A binder for this site on the Bacillota transcription repressor NadR faced a mixed chemical problem. The site offered the edge of a β-strand, whose backbone could accept and donate hydrogen bonds, flanked by loops and helices where greasy side chains sat among polar ones. Covering it meant burying the former without stranding the latter.

Target sequence: MNERQERQERILQQLASQEAPLRGEDLARQLGVTRQVVVHEIALLRAAGSPIVSTPRGYYLRPIRHEVANKTVIAVRHQPEQTRDELYALVDHGLVVENVLVEHPVYGELSGGLHLRSRFDVDQFLEQVESERAMLLSTLTQGYHLHTVRYPDAQALSAAVAALRNQAIEVFD

Starting minibinder, 82 residues: QSKYRNFLEIEDGIPLTEEILNMVFSIMDNADRMSEAELRRRLERLGEVVSRSSGGREIEAVAEKWEEDGEPYLRIIIRLKR

Co-folded model of the target and the binder:
Amino acid sequence: MNERQERQERILQQLASQEAPLRGEDLARQLGVTRQVVVHEIALLRAAGSPIVSTPRGYYLRPIRHEVANKTVIAVRHQPEQTRDELYALVDHGLVVENVLVEHPVYGELSGGLHLRSRFDVDQFLEQVESERAMLLSTLTQGYHLHTVRYPDAQALSAAVAALRNQAIEVFD
Amino acid sequence: QSKYRNFLEIEDGIPLTEEILNMVFSIMDNADRMSEAELRRRLERLGEVVSRSSGGREIEAVAEKWEEDGEPYLRIIIRLKR
Repeated sequence: MNERQERQERILQQLASQEAPLRGEDLARQLGVTRQVVVHEIALLRAAGSPIVSTPRGYYLRPIRHEVANKTVIAVRHQPEQTRDELYALVDHGLVVENVLVEHPVYGELSGGLHLRSRFDVDQFLEQVESERAMLLSTLTQGYHLHTVRYPDAQALSAAVAALRNQAIEVFD
Repeated sequence: QSKYRNFLEIEDGIPLTEEILNMVFSIMDNADRMSEAELRRRLERLGEVVSRSSGGREIEAVAEKWEEDGEPYLRIIIRLKR
């Protein structure tokens, strides 16, 4: 029913536009309907999974911290010479390598953004490291480091990890 | 060694040379003994060094300090100026 669907969309828009609770009476006025209709529509929305909270002061959308789907952290150890092969394995399986992170025993957490999606990105990164005499953070920790990665699906992630291990790169659980 | 638990965050495409890293570590080592003015001055110099090694891009180095459960923290962020 288009009329109900339209009212429900407008309710969600109004609740999303502010953090403070919005009274059912105010929603009814804004929508040109009765308070009873608002209560019914809110009940239908909640049954469909909308995170609406009812309080004495009105309704609000619960702020859902939506974790980014298909994002995880891989912990590895390898020699500097294996860096290209490591990054190739990850991007070849469709992963995006967001960063590198090391835990330095004296200086704490050190991280660098990467955002590598392809062999081209990997090659450009490594050429820049060499040409600018930059260093890999992993050398500070004898090869142990973390990558935050995004992956298209669980099979891609599993295949990437298997590829790393096939190259004798340690992958820690 | 400083009392801070340290963090370094470096934006994509900014090279990290040994010189830059040594400057960062020097700041971290001494942060609990520096005034805010000295810390700012050292961060400005760090930003200038990184900028020169990045082809003159406008780079800033900034610090964030905070405490959680009585433990002091220091984050140094190296990034393009906005």

All structures here were modeled, and every effect on binding is a prediction drawn from them rather than a measurement.

In the starting model, the binder's first strand paired with the target's Glu109, Ser111 and Gly113. The following loop reached the target's Gln128 and Met135, and the binder's first helix lay against the target's Tyr107 and Leu110. A script chose the mutations, and each variant was built on and compared with the best design so far, called the baseline.

## Variant 1: G13E and F25Y

This pair was computed to be strongly unfavorable. The binder's Gly13 had made a backbone hydrogen bond to the target's Gln128, while Phe25, on the first helix, had rested on the target's Tyr107 and Leu110. The variant could not be placed reliably, so its contacts were unknown. Glutamate restricts a loop more than glycine, and tyrosine brings a hydroxyl to a greasy contact; either might have been responsible.

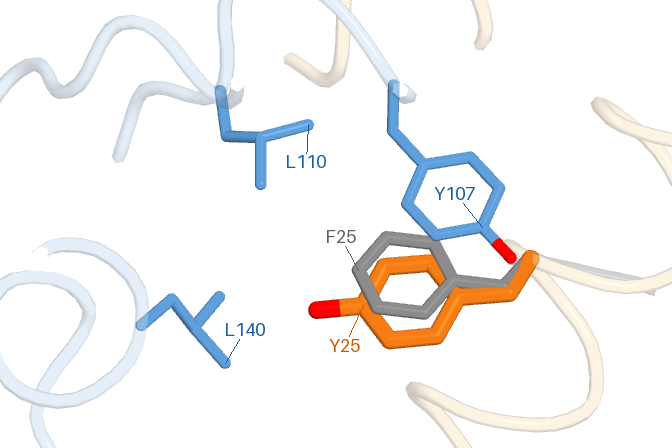
F25Y near the target's Tyr107, Leu110 and Leu140, with the variant laid onto the earlier pose, the old side chain gray, the new one orange and target residues blue. Throughout, dashed lines are the polar contacts of just the one model drawn; the text counts only contacts that most of the models share.

## Variant 2: L8I and F25L

With L8I and F25L, the binder was predicted to bind much worse. Its Leu8 had hydrogen-bonded through the backbone to the target's Glu109 and Ser111 and leaned on Leu110. Again, no trustworthy arrangement emerged. Isoleucine branches closer to the backbone and leucine lacks phenylalanine's broad face, so both mutations could have disturbed the fit around the target's Leu110.

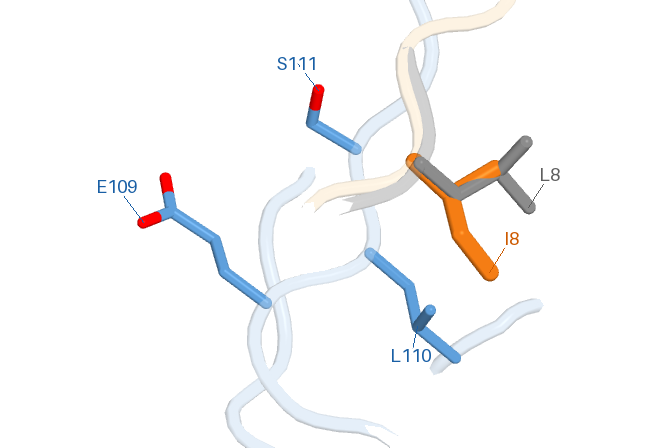
L8I beside the target's Glu109, Leu110 and Ser111, with the variant laid onto the earlier pose.

## Variant 3: M28F

M28F, on the binder's first helix, was computed to be favorable. Methionine had touched the target's Tyr107, and phenylalanine kept the same partner. A flat, rigid ring probably suited the tyrosine better than a flexible chain did. This variant became the baseline.

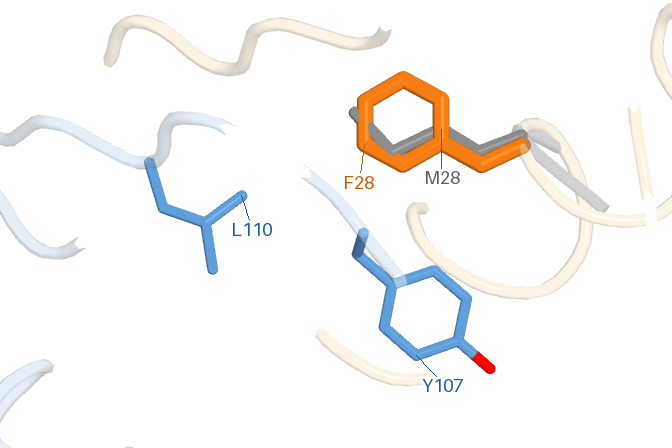
M28F with the target's Tyr107 and Leu110, the old binder laid onto the new pose.

## Variant 4: F25L and E71Y

The variant combining F25L with E71Y was predicted to bind far worse. Leu25 still reached the target's Tyr107 but no longer Leu110. On the binder's third strand, Glu71 had formed a salt bridge with the target's Arg57, whereas Tyr71 only grazed the target's Arg23, Glu25, Asp26 and Arg29. The binder shifted, and although it picked up contacts elsewhere, its Phe28 and Asp29 both lost Tyr107. The smaller helix side chain and the missing charge were both plausible causes.

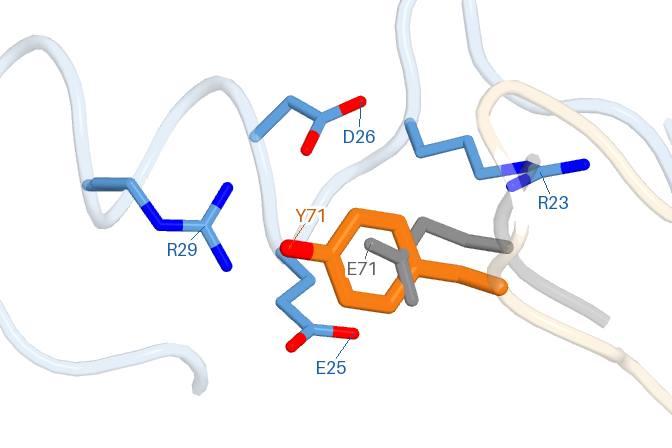
E71Y near the target's Arg23, Glu25, Asp26 and Arg29, the old binder laid onto the new pose.

## Variant 5: I14G and I77R

Together, I14G and I77R were computed to be favorable. The binder's Ile14 had no lasting contact with the target, but Gly14 took over the backbone hydrogen bond to Gln128 from Gly13. Next door, Pro15 settled against the target's Phe125, Val129 and Ala134, while Asp12 gave up its packing on the target's Gly113 and Leu114. Position 77, on the third strand, stayed clear of the interface. Glycine's flexibility may have let the loop reseat, although arginine's share could not be separated. Both mutations were carried forward.

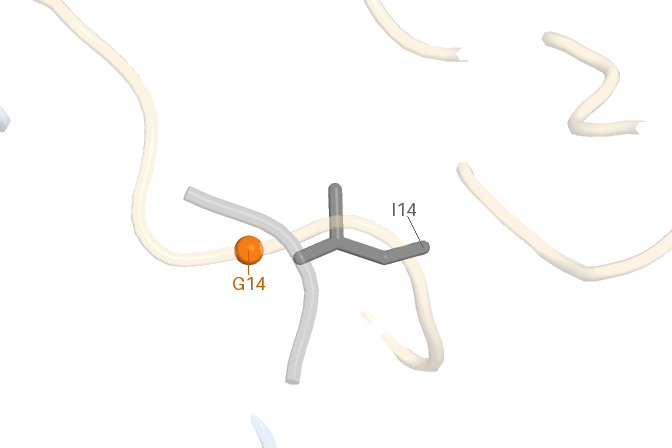
I14G, with no target residue close enough to be drawn.

## Variant 6: G13M and V62I

Adding G13M and V62I gave a design predicted to bind worse. The binder's Gly13 had been free of steady contacts in the baseline. Met13 reached the target's Val100, Gly112, Leu114, Phe125 and Leu137, and paired its backbone with Gly113. But the binder moved, Gly14 lost the target's Gln128, and Pro15 left Phe125 and Val129. Position 62, on the second strand, touched the target in neither form. The new packing may have cost more in loop geometry than it returned.

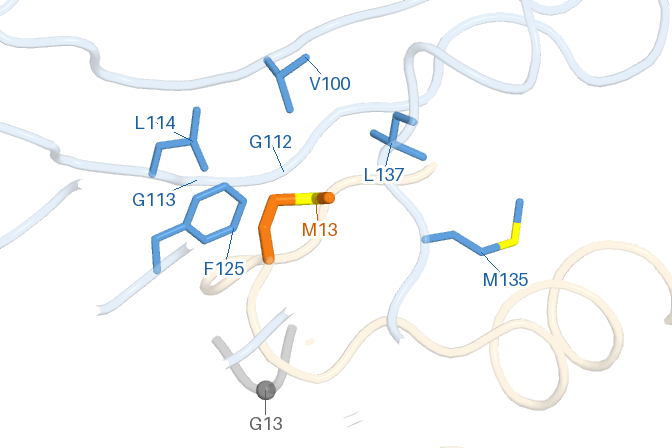
G13M among the target's Val100, Gly112, Gly113, Leu114, Phe125, Met135 and Leu137, the old binder laid onto the new pose.

## Variant 7: D29F

On its own, D29F was computed to be highly unfavorable. The binder's Asp29 had both touched and hydrogen-bonded to the target's Tyr107. Phenylalanine lay against Tyr107 and Val106 but could not supply that bond. Farther away, the binder's Gly14, Pro15 and Leu21 lost their contacts with the target's Gln128, Phe125 and Leu137, respectively. This suggested that a small polar partner for the tyrosine was worth more here than extra greasy surface.

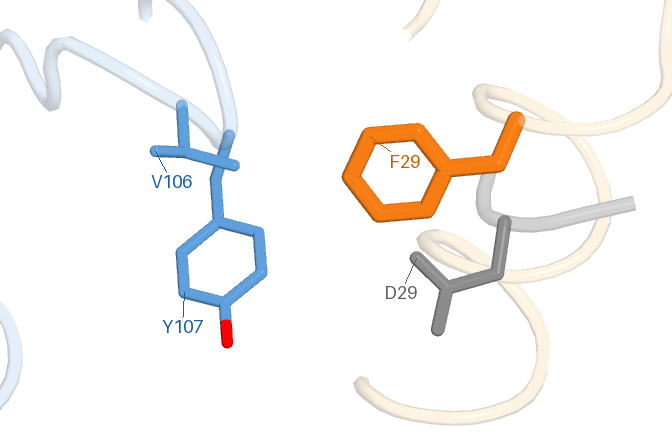
D29F beside the target's Val106 and Tyr107.

## Variant 8: L8F and E9F

L8F and E9F, neighbors on the binder's first strand, produced a variant predicted to bind much worse. Phe8 retained leucine's backbone bonds and its contact with the target's Leu110, and Phe9 rested on Ser111, which glutamate had only brushed. Yet the binder shifted, parting its Gly14 from the target's Gln128 and its Pro15 from Ala134. The added bulk may have preserved the strand pairing at the loop's expense.

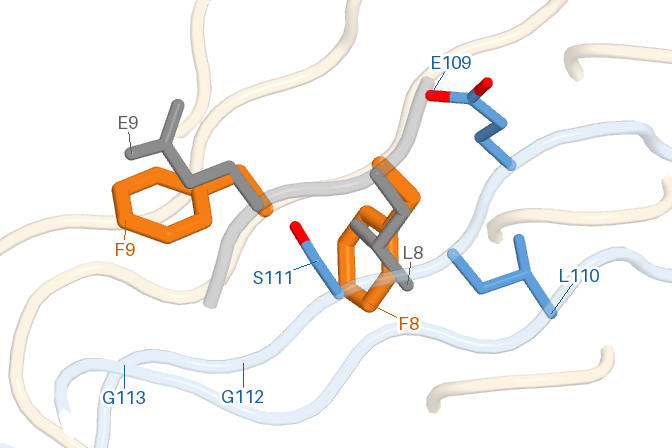
L8F and E9F along the target's Glu109, Leu110, Ser111, Gly112 and Gly113, the old binder laid onto the new pose.

## Variant 9: N22R and S54T

The combination of N22R and S54T was computed to be unfavorable. These positions, on the binder's first and second helices, made no steady contact with the target before or after. The contacts left this result unexplained.

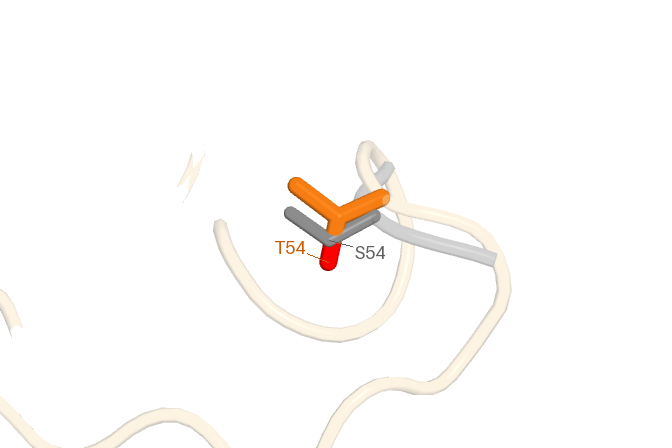
S54T, with the old binder laid onto the new pose and no target residue near enough to show.

## Variant 10: F25L and Y73F

A design carrying F25L and Y73F was predicted to bind far worse. The binder's Tyr73, on the third strand, had lain against the target's Ser54, Thr55 and Pro56 and hydrogen-bonded to the backbone there. Phenylalanine lacks its hydroxyl, and leucine again removed the ring that had spanned the target's Tyr107 and Leu110. No dependable pose was found. F25L had now accompanied large predicted losses with different partners, which cast suspicion on it without isolating it.

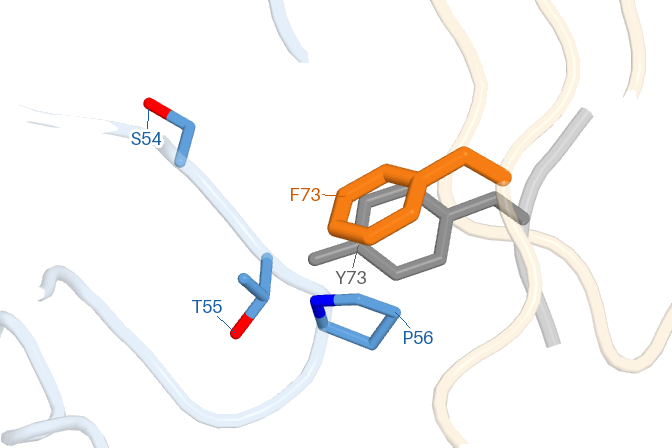
Y73F near the target's Ser54, Thr55 and Pro56.

## Variant 11: S26D

S26D was computed to be roughly neutral. Although it sat on the binder's first helix, neither serine nor aspartate engaged the target, so the new charge probably faced solvent. The baseline was kept.

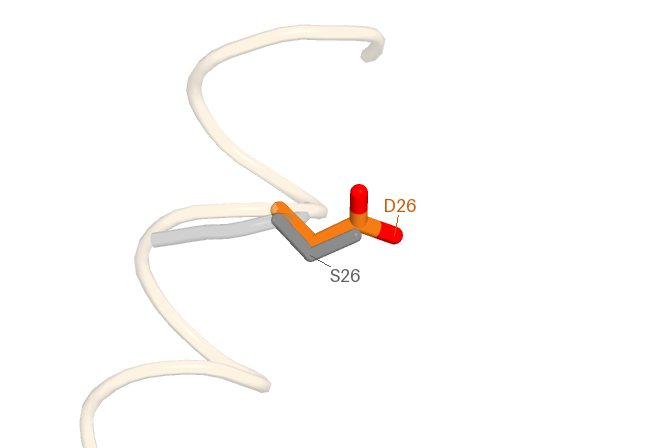
S26D, with no target residue within drawing range.

## Variant 12: N6H and E71K

With N6H and E71K, the binder was predicted to bind better. On its first strand, His6 preserved asparagine's backbone pairing with the target's Glu109 and added a contact with Tyr107. The binder's Glu71 had been touching the target's Pro56 and Arg57, while Lys71 made no lasting contact. Another ring against the tyrosine was an appealing explanation, but the charge reversal could also have contributed. Both mutations entered the baseline.

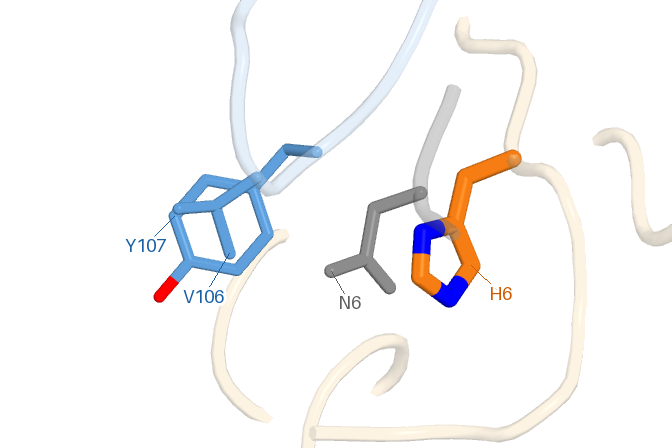
N6H beside the target's Val106 and Tyr107.

## Variant 13: D29E and K71E

D29E, paired with the reversion K71E, was computed to be unfavorable. The binder's Glu29 touched and hydrogen-bonded to the target's Tyr107 as aspartate had, and position 71 stayed off the target in both forms. The binder's Tyr73 even gained a contact with the target's Pro56. These contacts did not account for the decline; the longer acid or the lost lysine might have.

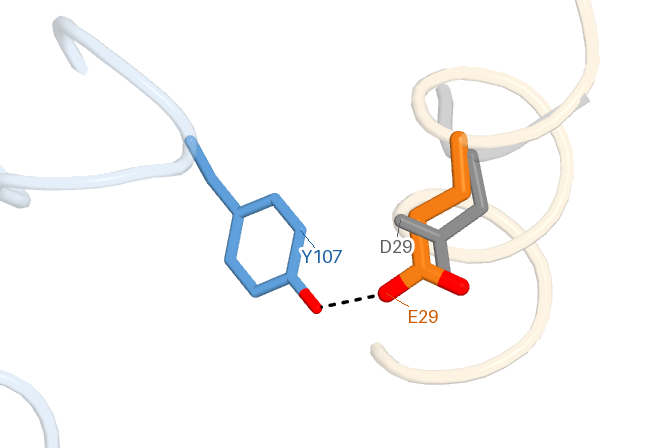
D29E with the target's Tyr107, the old binder laid onto the new pose.

## Variant 14: F28I and K71N

The variant with F28I and K71N was predicted to bind much worse. The binder's Ile28 still met the target's Tyr107, and Asn71, unlike lysine, skimmed the target's Glu19 and Pro21. The pose changed, separating the binder's Gly14, Glu18 and Leu21 from the target's Gln128, Met135 and Leu137, respectively. A preference for a ring at position 28 would fit both this and M28F, though the second mutation clouded the comparison.

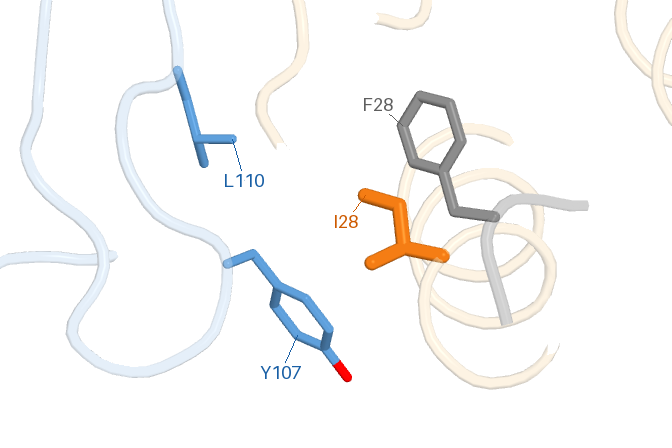
F28I near the target's Tyr107 and Leu110.

## Variant 15: F25W

F25W alone was computed to be strongly unfavorable. The binder's Phe25 had fitted against the target's Tyr107 and Leu110, but with tryptophan there the complex could not be modeled with confidence. Taken with the tyrosine and leucine variants, this suggested a space closely matched to phenylalanine's size and shape.

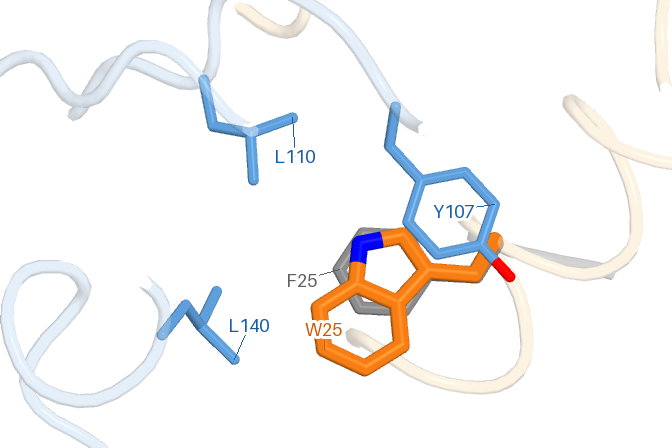
F25W near the target's Tyr107, Leu110 and Leu140, with the variant laid onto the earlier pose.

## What the predictions favor

The best design was variant 12, carrying N6H, I14G, M28F, E71K and I77R. It was predicted to bind far better than the start, with a confidently modeled interface.

Final sequence: QSKYRHFLEIEDGGPLTEEILNMVFSIFDNADRMSEAELRRRLERLGEVVSRSSGGREIEAVAEKWEEDGKPYLRIRIRLKR

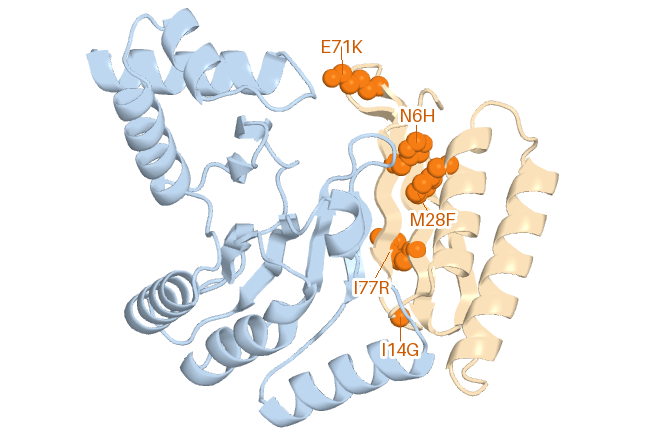
The whole final complex, with the target pale blue, the binder pale orange and side chains that differ from the start as orange spheres.

The predictions favored a binder that paired the backbone of positions 6, 8 and 10 with the target's Glu109, Ser111 and Gly113, with Leu8 against Leu110 and a salt bridge from Arg5 to the target's Glu103. They favored a close surround for the target's Tyr107: rings at binder positions 6, 25 and 28, and a short, hydrogen-bonding acid at 29. In the binder's loop, they favored glycines at 13 and 14, with Pro15 on the target's Phe125 and Val129, followed by Leu16 and Leu21 engaging the target's Met135.

The clearest things to avoid were tryptophan at binder position 25 and phenylalanine at 29, each computed to be costly alone. Paired mutations also argued, less firmly, against other replacements for Phe25, isoleucine at 8 or 28, and added bulk at 8, 9 or 13. Extra contacts were not enough when the predicted price was unseating the loop.